# Fitting an antibody to small archaeal modifier protein 2

Arg8 projects from a strand of small archaeal modifier protein 2, from Methanosarcinaceae, offering a positive charge, hydrogen-bond donors and a long stem to lean against. Our binder is an antibody Fv. Every structure and binding outcome here is computed, not measured.

Target sequence: MSKKVHVRIQAGALCGAMEEISEQTVEIGENLTYENLLDILGINDGTVIVLNEGNAVPLDGIISSDKLTVMRVVSGG

Starting binder: VH: QVQLQQSGPEDVKPGASVKISCKASGYSSTSRNYWWNWVKQSPGKGLEWLAHILSNVGADYNPSLKSRATLTVDKSSSTVYLELRSLTSEDSSVYYCARDMDDPFDEEMAYWGQGTTVTVSS VL: DIVMTQTPSSLPVSLGDQASISCRSSQSLRVSENYNVLEWYLQKPGQSPKLLIYKASTRYSGVPDRFSGSGSGTDFTLKISRVEAEDLGIYYCFQRKQIPLTFGAGTKLELK

H: and L: mark the heavy and light chains; unprefixed residues belong to the target. Numbering runs sequentially along each chain, not by an antibody scheme. Each mutant is built on and compared with the template, the best design so far.

## The heavy-chain loops

In CDR-H2, H:Leu54 rests on Gly54 and H:Val57 on Leu51. Does changing both H:leucine 54 and H:valine 57 to glutamine leave binding unchanged?

Result: No, predicted binding drops sharply, and the mutant cannot be placed reliably. Polar amides probably suit this greasy patch poorly, though the two changes cannot be separated.

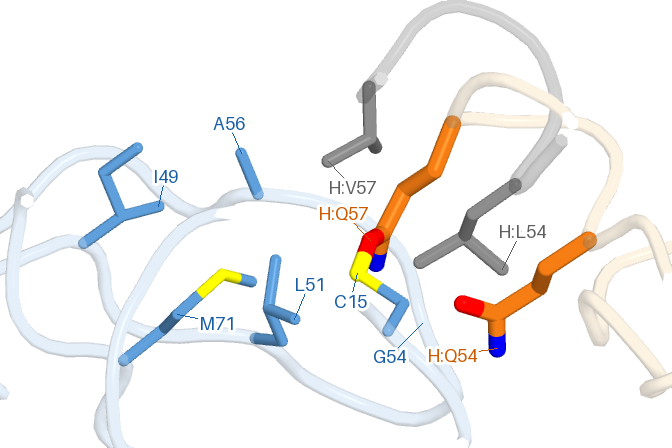
H:Leu54 and H:Val57 to glutamine near Leu51 and Gly54, with old side chains gray, new ones orange and target residues blue. The close-ups each come from a single predicted structure, whose polar contacts are dashed; the description keeps to bonds found in a majority of the models.

H:Phe105, in CDR-H3, lies against His6, Arg8, Lys67 and Leu68, and its backbone hydrogen-bonds to Arg8. Is H:phenylalanine 105 to tryptophan worth making for tighter binding?

Result: No, it is predicted to bind worse, with no dependable pose. The larger ring may not fit among these strand residues.

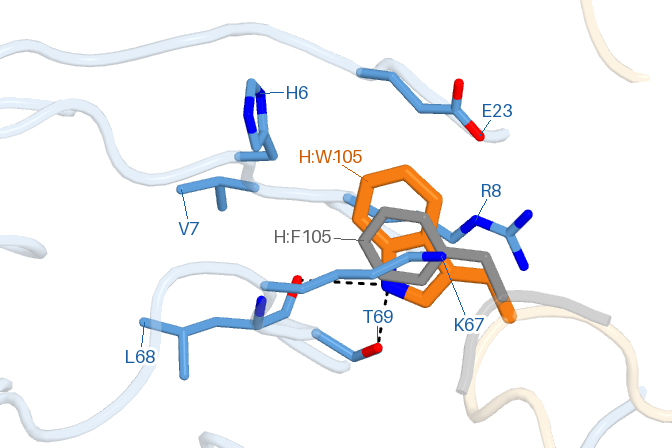
H:Phe105 to tryptophan beside His6, Arg8, Lys67 and Leu68.

H:Asn33 hydrogen-bonds to Glu53, Gly54 and Asn55, while L:Lys97 pairs backbones with Met18 and touches Glu19. What do H:asparagine 33 to threonine and L:lysine 97 to arginine do to affinity?

Result: They lower predicted affinity greatly, leaving the pose uncertain. Arginine keeps the charge, whereas threonine may fall short of the loop, but either could be responsible.

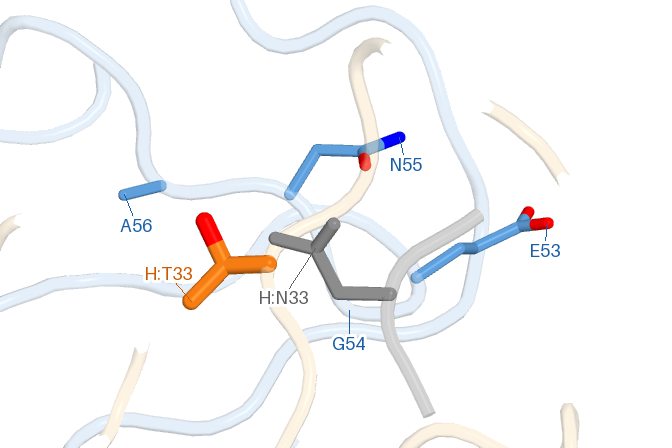
H:Asn33 to threonine beside Glu53, Gly54 and Asn55.

H:Asp60 sits against Cys15. Can you tell what H:aspartate 60 to asparagine does to affinity?

Result: It lowers computed affinity, and no trustworthy pose emerges. The shapes are nearly identical, so the carboxylate itself probably matters.

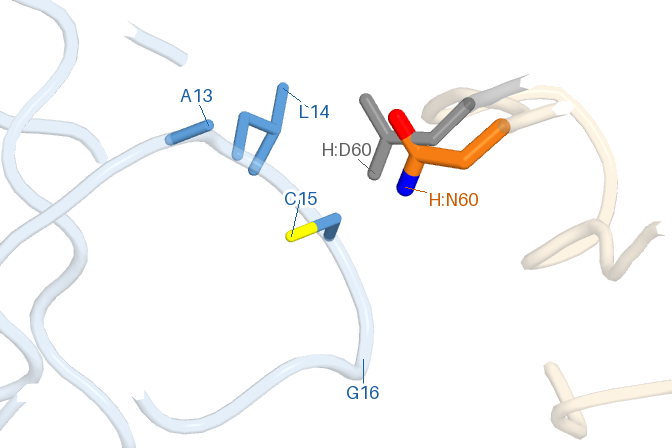
H:Asp60 to asparagine near Leu14, Cys15 and Gly16.

## Around Arg8, Lys67 and Glu53

The backbone of H:Ser31 hydrogen-bonds to Asn55, and H:Phe105 covers the strands around Arg8. In which direction do H:serine 31 to aspartate and H:phenylalanine 105 to serine push binding?

Result: Far downward in the prediction, with no settled pose. Losing the ring plausibly removes much packing, although the added charge near Glu53 could contribute.

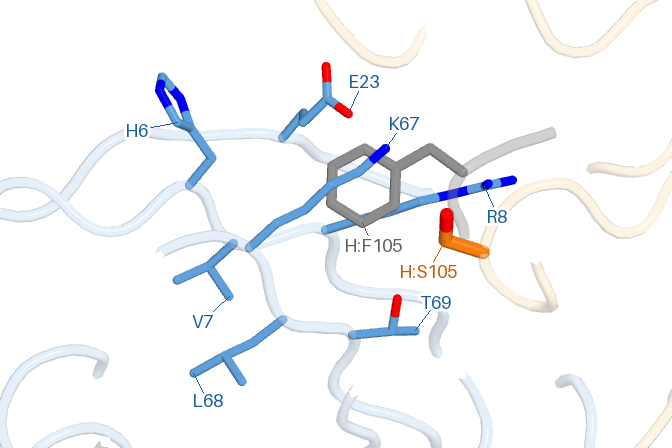
H:Phe105 to serine beside His6, Arg8, Lys67 and Leu68.

Consider that same ring between His6, Arg8 and Lys67. Does H:phenylalanine 105 to leucine leave binding unchanged?

Result: No, modelled binding falls steeply and the placement is unreliable. Hydrophobicity alone seems insufficient; a flat aromatic face may lie better along arginine and lysine side chains.

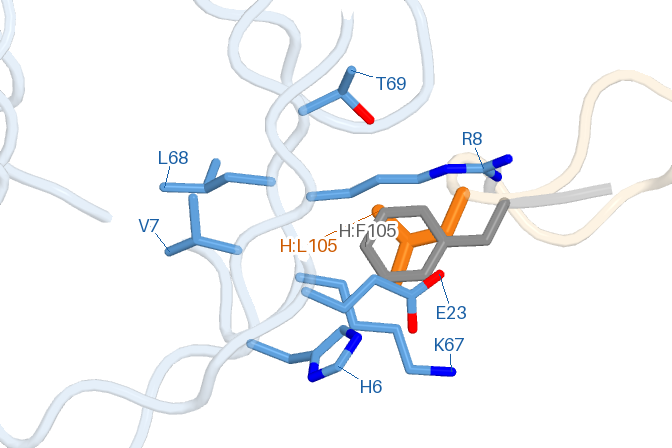
H:Phe105 to leucine beside His6, Arg8, Lys67 and Leu68.

H:Asp103 forms a salt bridge with Lys67. Is H:aspartate 103 to histidine worth synthesizing?

Result: No, it is expected to bind much worse, and its pose is unresolved. A mostly neutral histidine presumably cannot replace the lysine's negative partner.

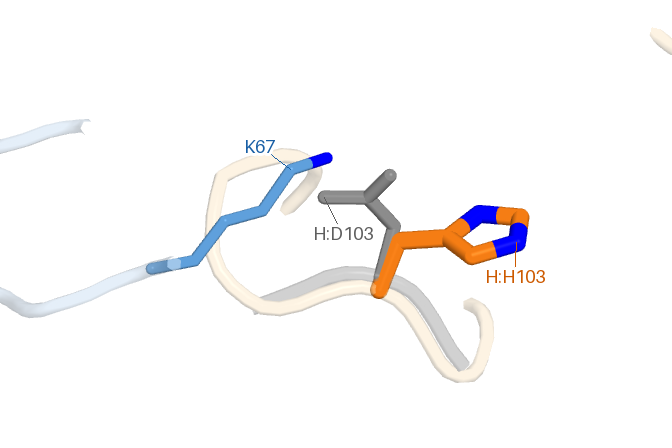
H:Asp103 to histidine beside Lys67.

While H:Phe105 lies by Arg8, L:Val31 touches Met18 through Ile21 and pairs backbones with Ile21. What do H:phenylalanine 105 to tyrosine and L:valine 31 to isoleucine do to affinity?

Result: They cut predicted affinity heavily, and no convincing complex forms. Each adds only a hydroxyl or a methyl, suggesting that at least one position has little spare room.

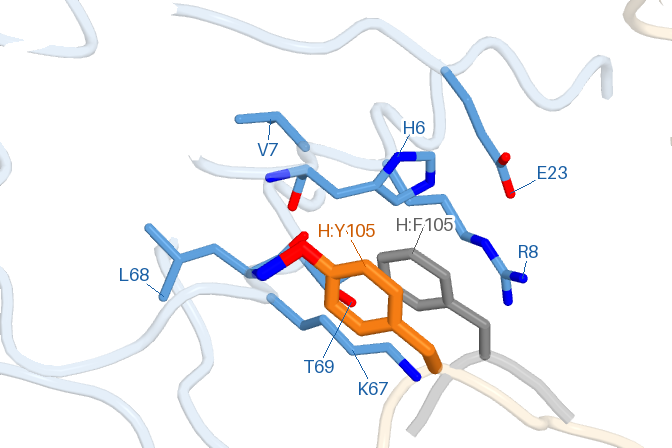
H:Phe105 to tyrosine beside His6, Arg8, Lys67 and Leu68.

H:Arg32 lies along Glu53 and forms a salt bridge with it. Can you tell what H:arginine 32 to glutamine does to affinity?

Result: It lowers computed affinity greatly, with no clear docking position. Glutamine can hydrogen-bond but lacks the charge and reach that probably hold Glu53.

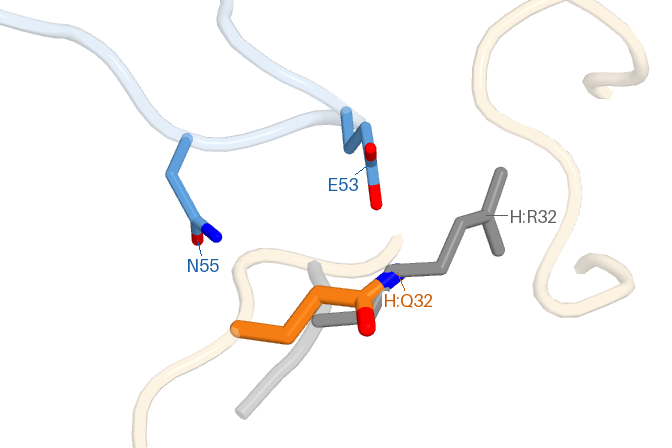
H:Arg32 to glutamine near Glu53 and Asn55.

Return to the charge pair between H:Asp103 and Lys67. In which direction does H:aspartate 103 to tyrosine push binding?

Result: Steeply downward in the model, without a credible pose. As with histidine, a bulky ring seems a poor substitute for a small acid.

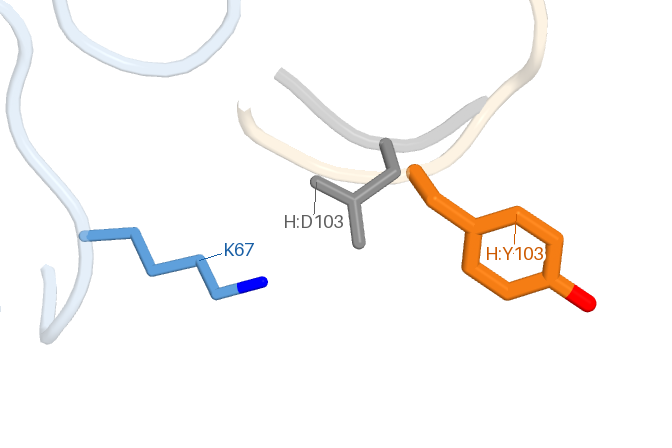
H:Asp103 to tyrosine beside Lys67, with the mutant laid onto the template's pose.

## From Leu14 to Ile21

Neither H:Glu108 in CDR-H3 nor L:Leu101 in CDR-L3 touches the target consistently. Do H:glutamate 108 to glycine and L:leucine 101 to phenylalanine leave binding unchanged?

Result: No, predicted binding goes up, and this mutant becomes the template. H:Gly108 makes no steady contact, and L:Phe101 only grazes Gly16. Elsewhere, H:Asp60 gains a hydrogen bond to the Cys15 backbone and H:Phe105 reaches Val7, while H:Leu54 loosens from Gly54. The benefit may come from loops settling differently; neither change can be credited alone.

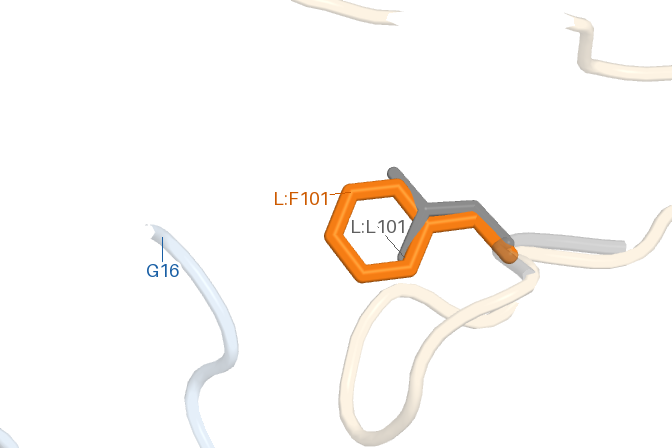
L:Leu101 to phenylalanine near Gly16.

L:Lys97 pairs backbones with Met18 and leans on Glu19. Is L:lysine 97 to valine worth making?

Result: No, it is predicted to bind far worse. Valine keeps both contacts and adds a backbone hydrogen bond to Glu19, but H:Phe105 loses Val7. These contacts hardly explain so large a drop; losing a positive charge near Glu19 may matter.

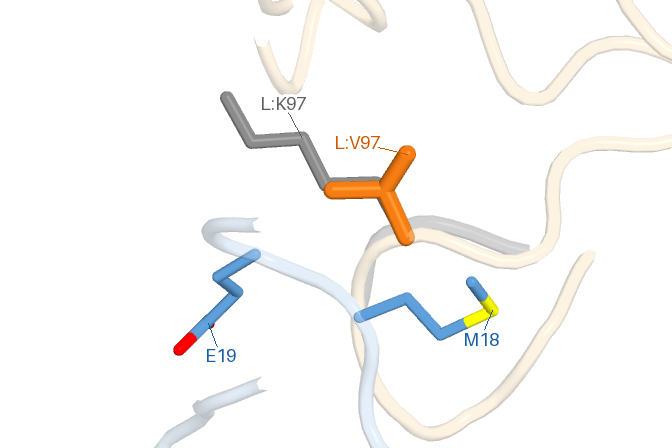
L:Lys97 to valine beside Met18 and Glu19.

H:Leu54 now only brushes Leu51 and Gly54, and H:Gly58 brushes Cys15. What do H:leucine 54 to proline and H:glycine 58 to tyrosine do to affinity?

Result: They lower modelled affinity sharply, and the pose becomes uncertain. Adding proline or removing glycine restricts the backbone, so either could distort CDR-H2.

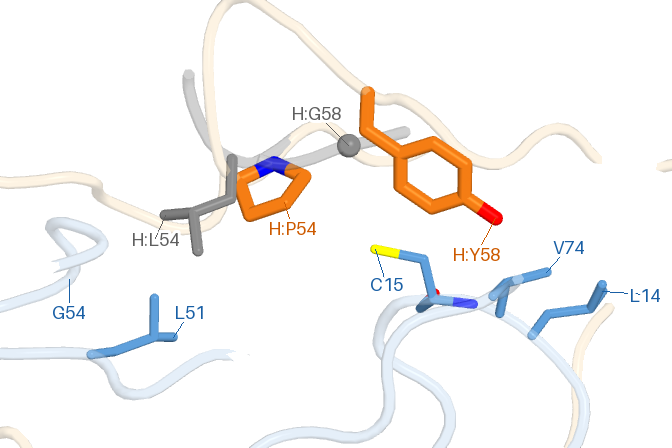
H:Leu54 to proline and H:Gly58 to tyrosine near Cys15, Leu51 and Gly54, with the mutant laid onto the template's pose.

L:Tyr35, in CDR-L1, hydrogen-bonds to Arg8 and rests on Ile21. Can you tell what L:tyrosine 35 to methionine does to affinity?

Result: It raises predicted affinity, giving a new template. Methionine gives up the Arg8 bond but keeps Ile21, and H:Asp60 gains a hydrogen bond to the Gly16 backbone. A flexible nonpolar chain may fit Ile21 while letting the neighbouring loop seat better.

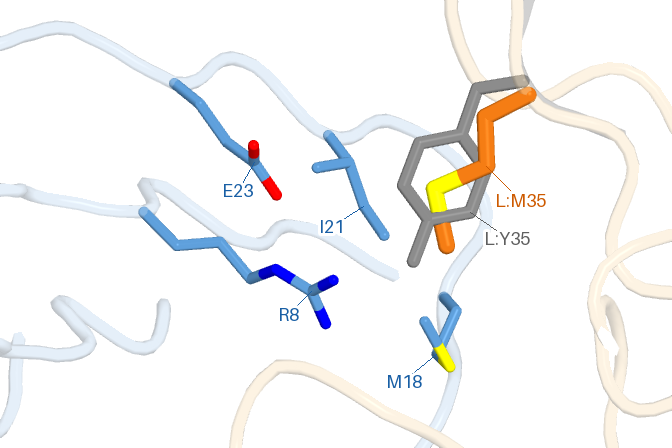
L:Tyr35 to methionine among Arg8, Met18 and Ile21.

L:Met35 rests on Ile21, and L:Phe101 skims Gly16. In which direction do L:methionine 35 to glutamate and L:phenylalanine 101 to tyrosine push binding?

Result: Far downward in the prediction. L:Glu35 forms a salt bridge with Arg8 but leaves Ile21 and approaches the like-charged Glu23; L:Tyr101 has no steady contact. The binder shifts, gaining packing on Met71 and Leu51 while H:Trp35, H:His52 and H:Asp60 lose Gly16. The new bridge apparently cannot repay these losses, whichever change causes them.

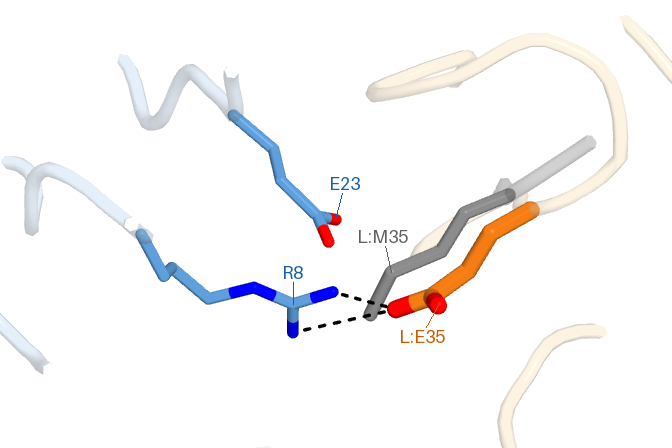
L:Met35 to glutamate near Arg8 and Glu23, with the old binder laid onto the new pose.

L:Ile99 packs against Leu14 and Ala17. Does L:isoleucine 99 to valine leave binding unchanged?

Result: No, computed binding goes down. Valine keeps Leu14 but loses Ala17, probably because it is one carbon shorter.

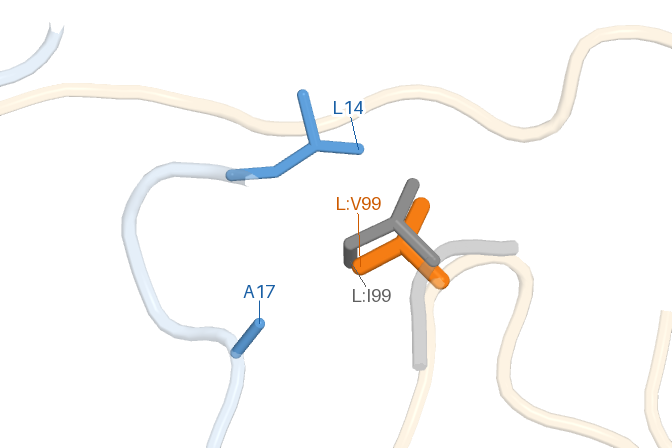
L:Ile99 to valine beside Leu14 and Ala17.

## Back to Glu53 and Lys67

H:Arg32 holds its salt bridge with Glu53, and L:Phe101 lightly touches Gly16. Is the mutant with H:arginine 32 to histidine and L:phenylalanine 101 to tryptophan worth synthesizing?

Result: No, it is expected to bind much worse. Histidine still touches Glu53 but loses the bridge, and tryptophan remains marginal at Gly16. The earlier H:Gln32 mutant points toward the lost charge, though tryptophan may contribute.

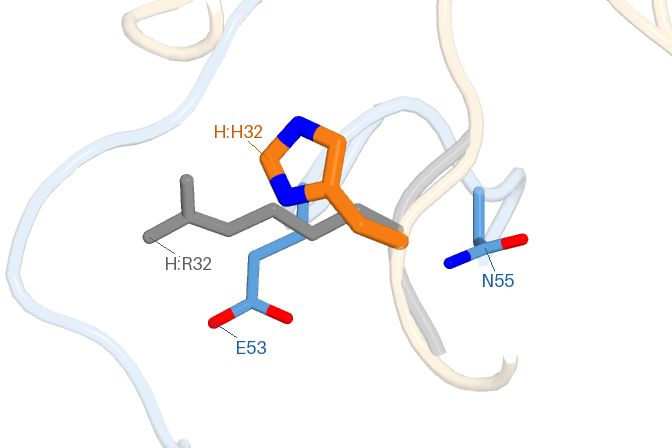
H:Arg32 to histidine near Glu53 and Asn55.

H:Pro104 just grazes Arg8 and Lys67, and L:Met35 covers Ile21. What do H:proline 104 to tryptophan and L:methionine 35 to serine do to affinity?

Result: They lower predicted affinity greatly. Tryptophan packs against His6, Arg8, Lys67 and Thr69 and hydrogen-bonds to Thr69, while serine loses Ile21. The binder shifts: H:Asp103 reaches Gln10 and Leu51, and H:Asp60 meets Leu14, but the heavy chain again releases Gly16. The new contacts seem to cost more valuable ones, though neither change is isolated.

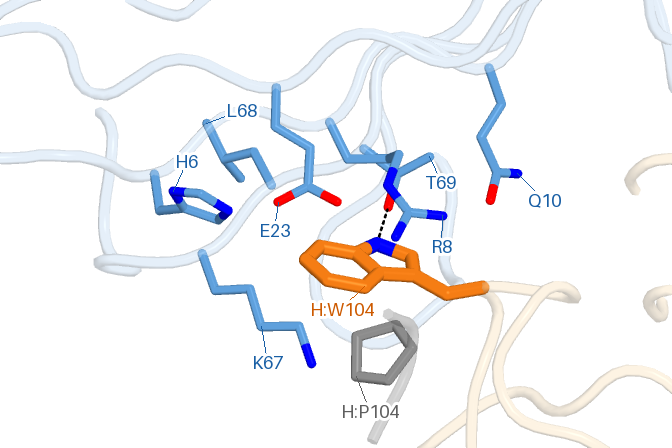
H:Pro104 to tryptophan among His6, Arg8, Lys67 and Thr69.

## What the target wants

The best design carries H:glutamate 108 to glycine, L:leucine 101 to phenylalanine and L:tyrosine 35 to methionine. It is predicted to bind far better than the start, with moderate confidence in its interface.

Final binder: VH: QVQLQQSGPEDVKPGASVKISCKASGYSSTSRNYWWNWVKQSPGKGLEWLAHILSNVGADYNPSLKSRATLTVDKSSSTVYLELRSLTSEDSSVYYCARDMDDPFDEGMAYWGQGTTVTVSS VL: DIVMTQTPSSLPVSLGDQASISCRSSQSLRVSENMNVLEWYLQKPGQSPKLLIYKASTRYSGVPDRFSGSGSGTDFTLKISRVEAEDLGIYYCFQRKQIPFTFGAGTKLELK

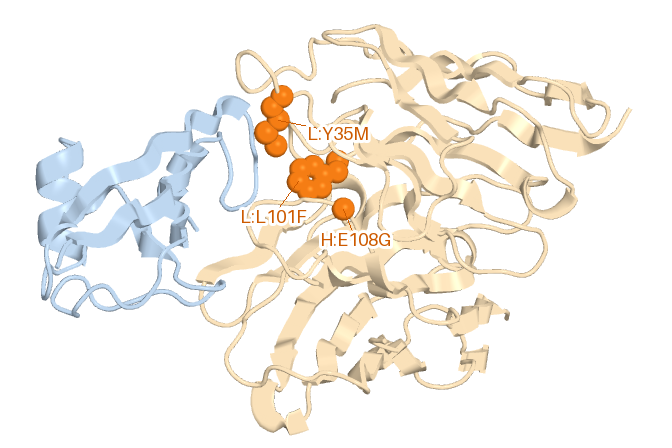
The final complex, with the target pale blue, the binder pale orange and side chains that differ from the start as orange spheres.

The predictions favor phenylalanine at H:105, against the strands bearing His6, Arg8 and Lys67; both tryptophan and leucine fare worse. They favor opposite charges nearby: aspartate at H:103 for Lys67, arginine at H:32 for Glu53, and lysine at L:97 near Glu19. H:Glu107 also pairs with Arg8, though it is never varied.

Along the stretch from Leu14 to Ile21, they favor aspartate at H:60 to accept backbone hydrogen bonds, isoleucine at L:99 to span Leu14 and Ala17, and methionine at L:35 against Ile21. H:Gly108 and L:Phe101 are supported only as a pair.

The predictions discourage neutralizing the salt bridges and, less certainly, putting polar side chains against Leu51 or Ile21. They also discourage buying a new contact with a shift that pulls the heavy chain off Gly16.